Binding this site on a bacterial anti-sigma factor antagonist means covering strands, loops and a helix that mix acidic, basic and nonpolar side chains. An antibody Fv has to reach the nonpolar surface while repaying the cost of stripping water from the charges around it.

Target: MEIDFRTEGATLVAIVRGRMDTVNTPAFEKAVTGAIEPETTVLAFDLSGLNYICSAGLRVFLSTGKTLKSRGGQLLLAESGGPVRKVFQISGFFTLFKHFDTLDAALAQA

Starting Fv: VH: EVQLLESGGGLVQPGGSLRLSCAASGLTSDDYKDTWVRQAPGKGLEWVSGIRSSGGRTYYADSVKGRFTISRDNSKNTLYLQMNSLRAEDTAVYYCAKQRLSSVGFDYWGQGTLVTVSS VL: DIQMTQSPSSLSASVGDRVTITCRSSQGIYKAVAWYQQKPEKAPQSLIYAASRLASGVPSRFSGSGSGTDFTLTISNLQPEDFATYYCQQSFKKPLTFGGGTKVEIK

H: and L: mark heavy- and light-chain residues, numbered sequentially along each chain; unprefixed residues belong to the target. All structures and outcomes here come from prediction, and none from experiment. Each variant is compared with the parent sequence, the best design so far.

## Variant 1

H:G55T + H:L101Y + L:R53L is predicted to bind worse. In CDR-H3, H:Y101 extends leucine's I15 contact to R6, V13, D46 and L103, while H:T55 in CDR-H2 settles against R17, S48 and G49. L:L53 makes no steady contact. H:R52 and H:R57 lose hydrogen bonds to S48 and the L47 backbone, respectively, which may outweigh the added packing.

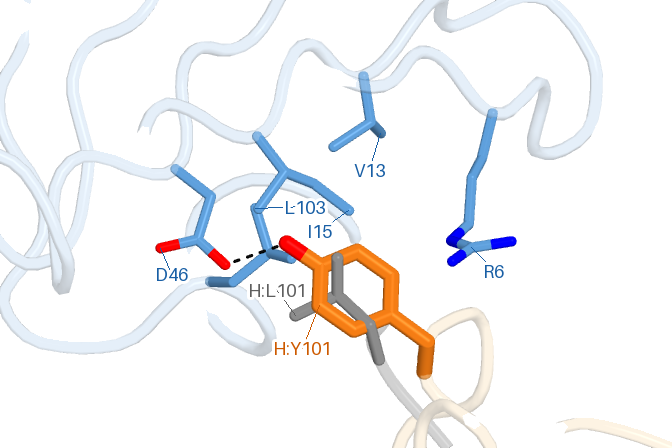
H:L101Y beside R6, V13, I15, D46 and L103, with the old side chain gray, the new one orange and the target blue. Here and below, any dashes link polar atoms that lie close in one sampled model; the text goes by what most predictions agree on, which may be fewer bonds.

## Variant 2

With L:Y30N, predicted affinity increases. The CDR-L1 tyrosine rests on A108 and Q109 at the helix end, whereas asparagine only grazes them and F100. A small polar group may suit this edge, though the contacts do not explain the gain. This becomes the parent sequence.

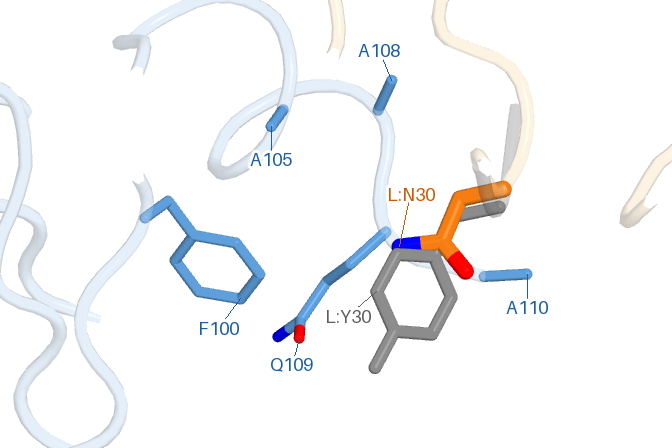
L:Y30N near F100, A108 and Q109.

## Variant 3

H:R52A + H:R57Y underperforms in silico. Alanine gives up the D46 salt bridge and S48 hydrogen bond. Tyrosine still hydrogen-bonds to loop backbone, at L47 and L50, but H:K33 swings from D104 to D46. Removing both CDR-H2 charges plausibly unsettles the pairing with the target's acids.

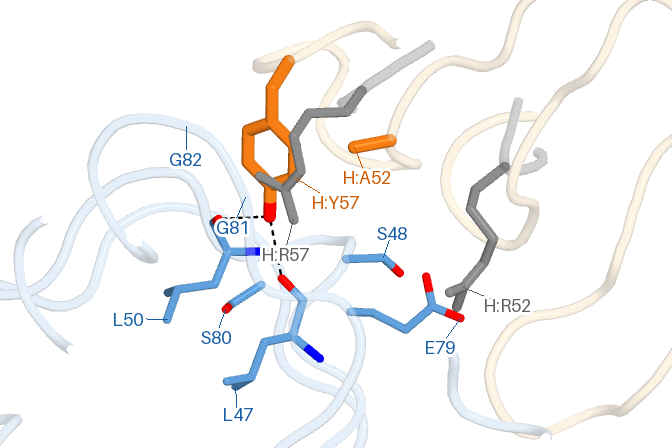
H:R57Y and H:R52A near L47, S48, L50 and E79.

## Variant 4

Computed binding goes down with H:R57S + L:N30Y + L:F92Y. Serine seems too short for arginine's hydrogen bonds to the L47, S48 and E79 backbone. L:Y92 keeps phenylalanine's contacts, and L:Y30 reverses the earlier favorable mutation, so the blame may be shared.

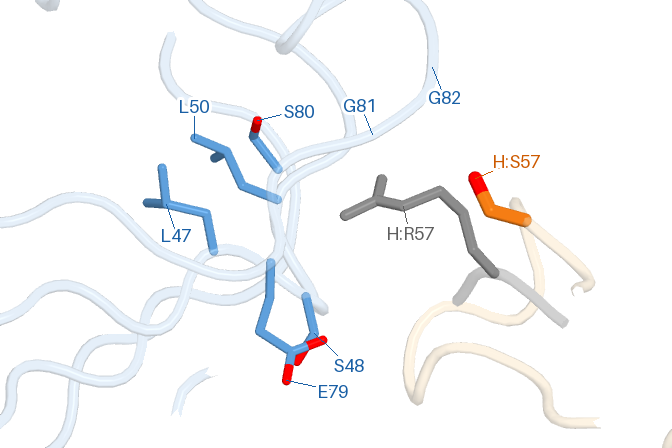
H:R57S near L47, S48, E79 and G81.

## Variant 5

H:K33L is predicted to destabilize the complex severely. The CDR-H1 lysine bridges E79 and D104; with leucine, the model cannot place the antibody reliably. This single mutation suggests that the acids need a positive partner here.

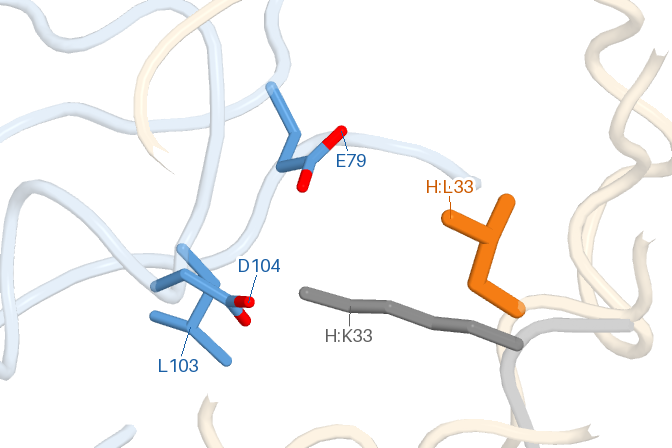
H:K33L near E79 and D104, with the variant laid onto the parent's pose.

## Variant 6

H:R52K + L:F92V + L:K93R is predicted to bind far worse. H:K52 still pairs with D46 and adds E79, but no longer packs on S48. In CDR-L3, L:V92 retains the T102 and A105 contacts, while L:R93 loosens from D101. These modest changes leave the large drop unexplained.

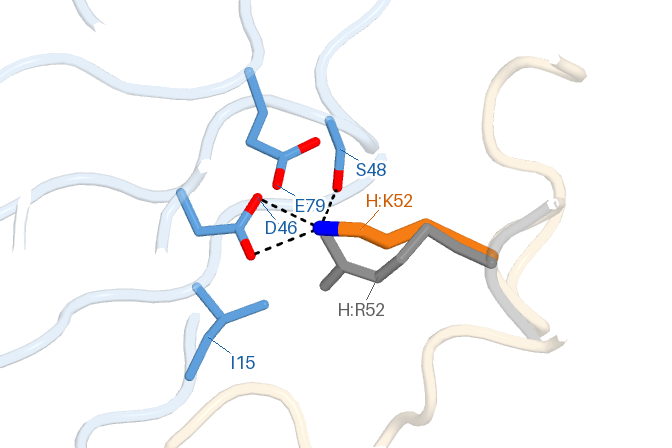
H:R52K near D46, S48 and E79.

## Variant 7

For H:R57L + H:L101R + H:S103T, predicted affinity decreases sharply. Leucine's side chain cannot donate the hydrogen bonds that H:R57 makes to the loops. H:R101 still covers I15 but brings its charge close to R17, a likely repulsion. H:T103, like serine, only brushes D104.

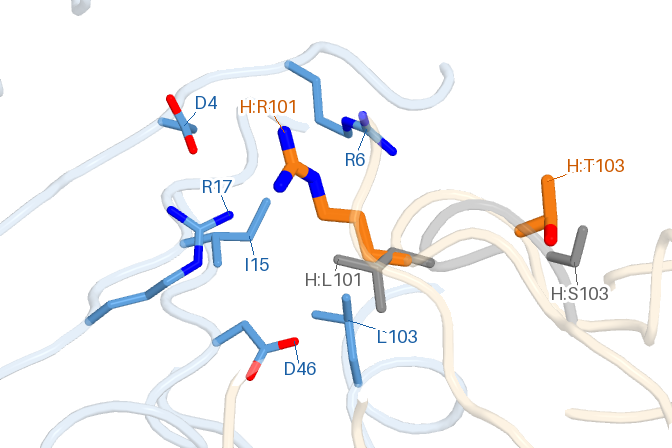
H:L101R and H:S103T near R6, I15 and R17.

## Variant 8

H:R57Y + L:N30H underperforms badly in silico. H:Y57 trades arginine's backbone partners for L50 and G81, and L:H30 hydrogen-bonds to Q109. As in variant 3, H:K33 leaves D104 for D46 and L:K94 loses its D101 salt bridge, hinting that tyrosine at H:57 disturbs charge pairing elsewhere.

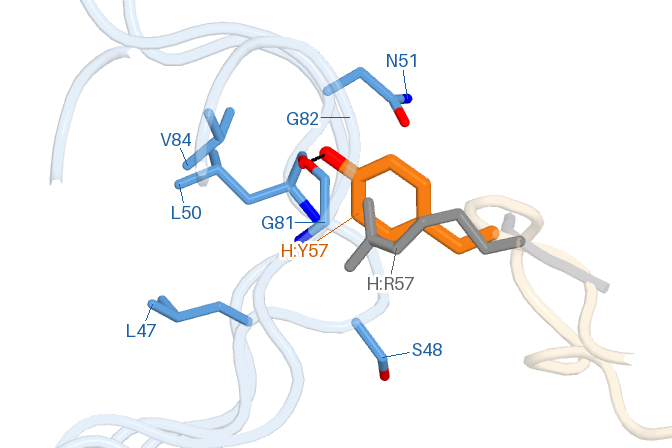
H:R57Y near L47, S48, L50 and G81.

## Variant 9

Computed binding goes down steeply with H:D30K + H:S102T + L:F92M. The CDR-H1 charge reversal removes a salt bridge to R6, H:T102 contacts D4 instead of E8, and L:M92 loses the backbone hydrogen bond to T102. The pose shifts, breaking the H:K33–D104 and H:R52–D46 pairs. No one mutation can be singled out.

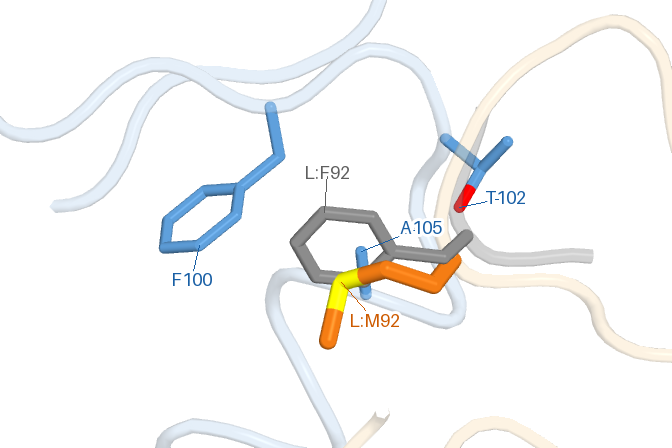
L:F92M near F100, T102 and A105.

## Variant 10

H:R57N + L:K93S + L:K94Y is predicted to destabilize the complex. The shorter H:N57 loses the loop hydrogen bonds, while L:S93 stays against D101. In CDR-L3, L:Y94 replaces salt bridges to E79 and D101 with a neutral hydrogen bond to E79, probably a poorer match for these acids.

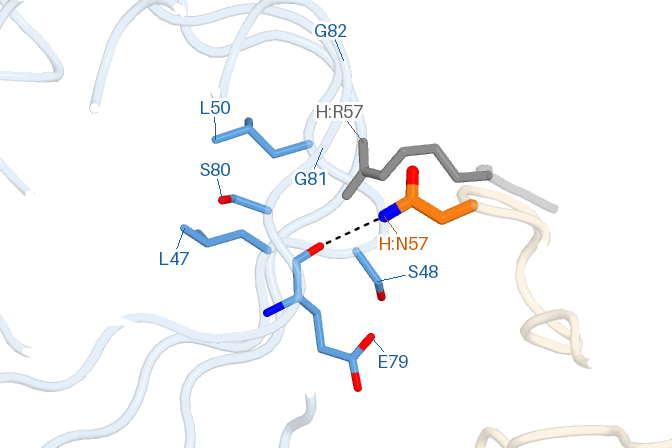
H:R57N near L47, S48, E79 and G81.

## Variant 11

H:G56F leaves predicted affinity about the same. Glycine has no steady contact, and the new CDR-H2 ring merely skims S48, G49 and N51, apparently burying too little to matter. The parent sequence stays.

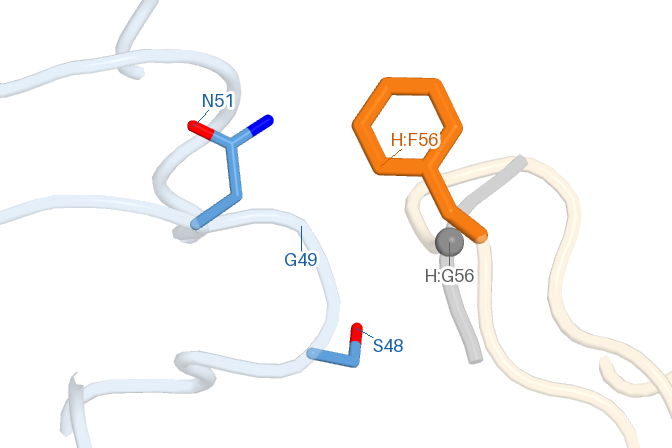
H:G56F near S48, G49 and N51.

## Variant 12

L:R53H performs on a par with the parent in silico and is not kept. Histidine loses the CDR-L2 salt bridge to E8 without finding another partner. That pair therefore seems dispensable, perhaps because water competes for both charges.

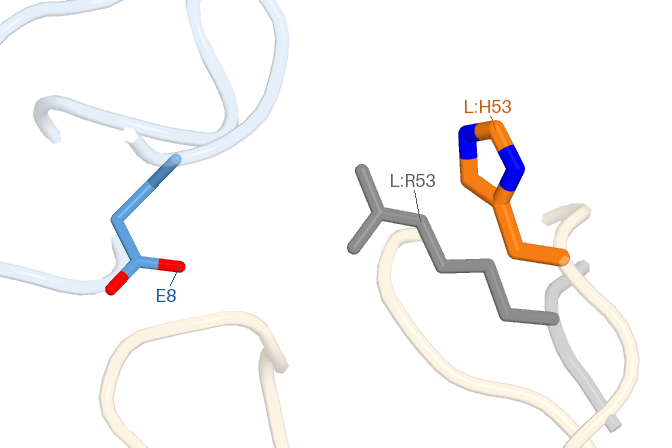
L:R53H near E8.

## Variant 13

H:S102D + L:N30L + L:S91A is predicted to bind worse. Aspartate puts a negative charge beside E8, and alanine removes the CDR-L3 hydroxyl that hydrogen-bonds to D104. Either could offset the packing that L:L30 adds on F100 and Q109.

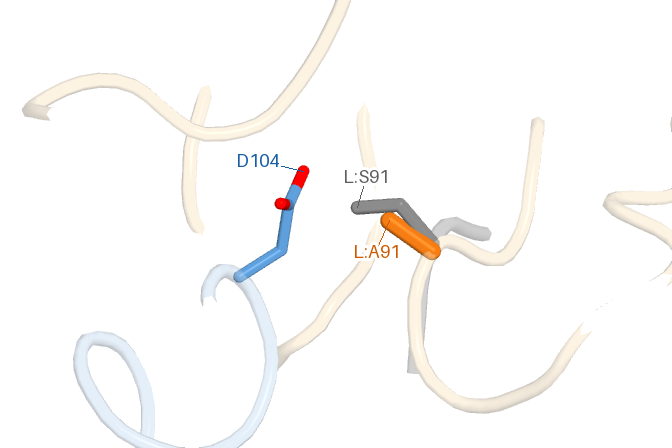
L:S91A beside D104.

## Variant 14

Predicted affinity decreases greatly with H:R52S + H:R57Q + H:Q99Y. H:Q57 preserves arginine's backbone hydrogen bonds, but H:S52 cannot form the D46 salt bridge. D104 loses its contacts with H:Q99, H:K33 and H:V104. Leaving these acids short of partners is a plausible cause.

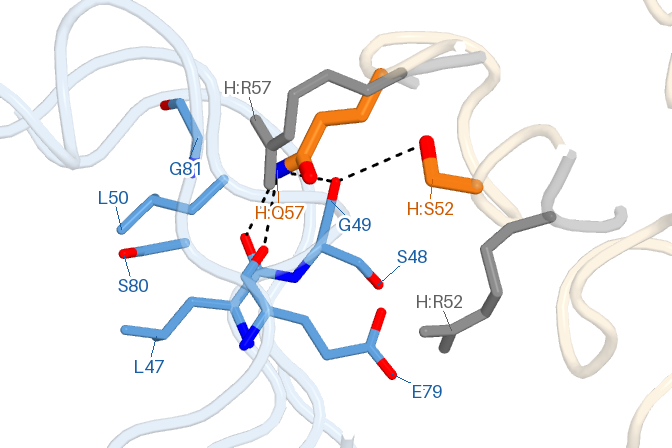
H:R57Q and H:R52S near L47, S48 and E79.

## Variant 15

H:L101I + H:V104P + L:K94R is predicted to stabilize the complex. H:I101 still covers I15, and L:R94 keeps lysine's salt bridges to E79 and D101. H:P104 gives up valine's D104 contact, and the H:K33–E79 and H:Q99–D104 links also go. The contacts do not account for the gain, though proline might stiffen CDR-H3. All three mutations carry forward.

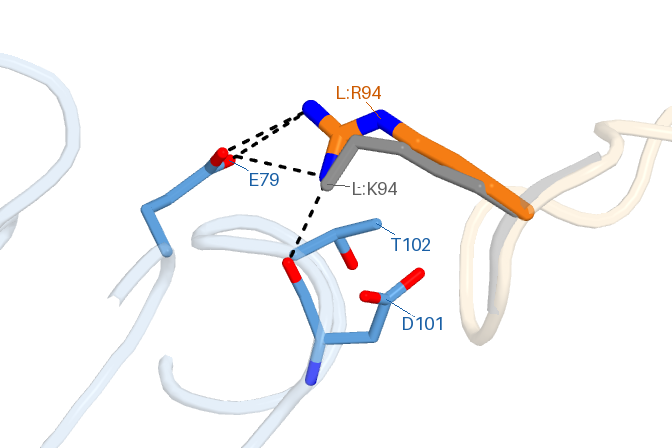
L:K94R near E79, D101 and T102.

## Variant 16

Computed binding barely moves with L:S91K + L:K93Y, so the parent sequence stands. L:K91 loses serine's hydrogen bond to D104 but keeps the packing there and the backbone bond to T102. L:Y93 rests on D101 as lysine does. Both positions appear fairly tolerant.

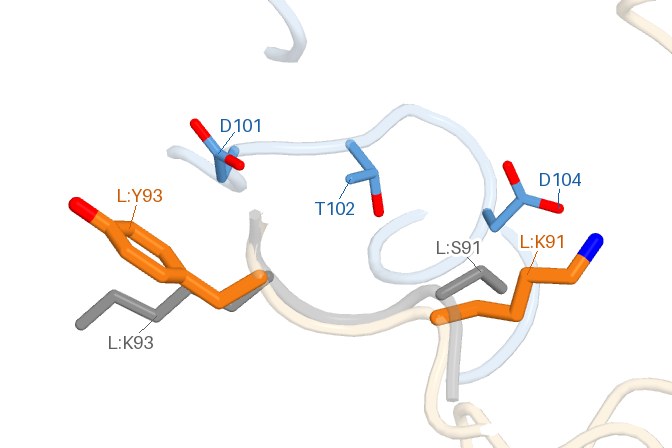
L:S91K and L:K93Y near D101, T102 and D104.

## Variant 17

H:I101Y + H:S102T outperforms the parent in silico and replaces it. Tyrosine maintains the I15 contact. Where serine only grazes R6, threonine packs on R6, E8 and V13 and hydrogen-bonds to E8, a good use of its methyl and hydroxyl. H:D31–R6 and H:R100–E8 salt bridges appear and H:Q99 regains D104, although H:R57 loses backbone bonds. Both new residues also occur in losing variants (1 and 9), so their value probably depends on context.

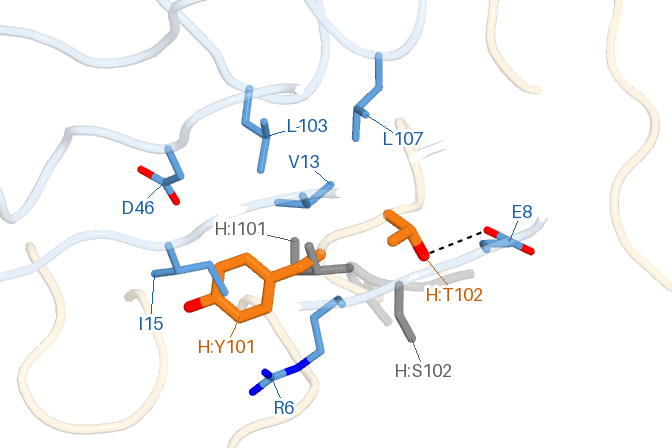
H:S102T and H:I101Y near R6, E8, V13 and I15, with the old binder laid onto the new pose.

## The resulting design

The best design is variant 17, which carries H:L101Y + H:S102T + H:V104P + L:Y30N + L:K94R relative to the start. It is predicted to bind far better than the starting Fv, with a confidently modelled interface.

Final sequence: VH: EVQLLESGGGLVQPGGSLRLSCAASGLTSDDYKDTWVRQAPGKGLEWVSGIRSSGGRTYYADSVKGRFTISRDNSKNTLYLQMNSLRAEDTAVYYCAKQRYTSPGFDYWGQGTLVTVSS VL: DIQMTQSPSSLSASVGDRVTITCRSSQGINKAVAWYQQKPEKAPQSLIYAASRLASGVPSRFSGSGSGTDFTLTISNLQPEDFATYYCQQSFKRPLTFGGGTKVEIK

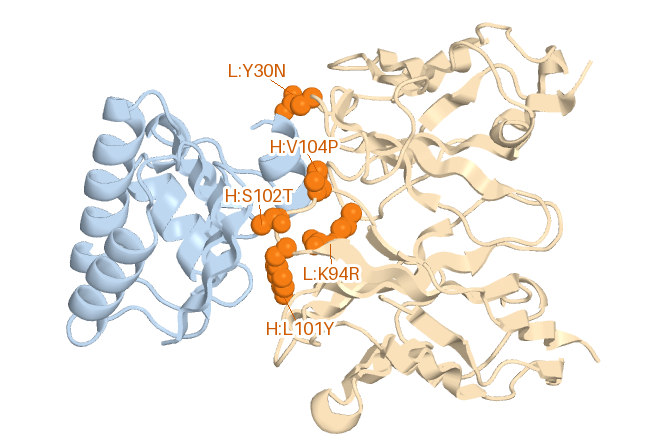
The final complex, with the target pale blue, the binder pale orange and side chains that differ from the start as orange spheres.

The predictions favor positive charges facing the target's acids: H:K33 at D104, H:R52 at D46 and E79, and arginine or lysine at L:94 by E79. H:K33 has the clearest support. Every replacement of H:R52 or H:R57 fares worse, though always alongside other mutations.

On the strands, the model favors a nonpolar or aromatic H:101 over I15 and a small hydroxyl-bearing H:102 by E8, flanked by the H:D31–R6 and H:R100–E8 pairs. Along the helix, it favors H:Q99 at D104, H:P104 against D104, L107 and A108, and a small polar L:N30, which ends up hydrogen-bonded to Q109.

The predictions argue against a nonpolar H:33, stripping charge from CDR-H2, and placing like charges beside R17 or E8. Extra packing that comes with broken charge pairs or hydrogen bonds is not a dependable gain.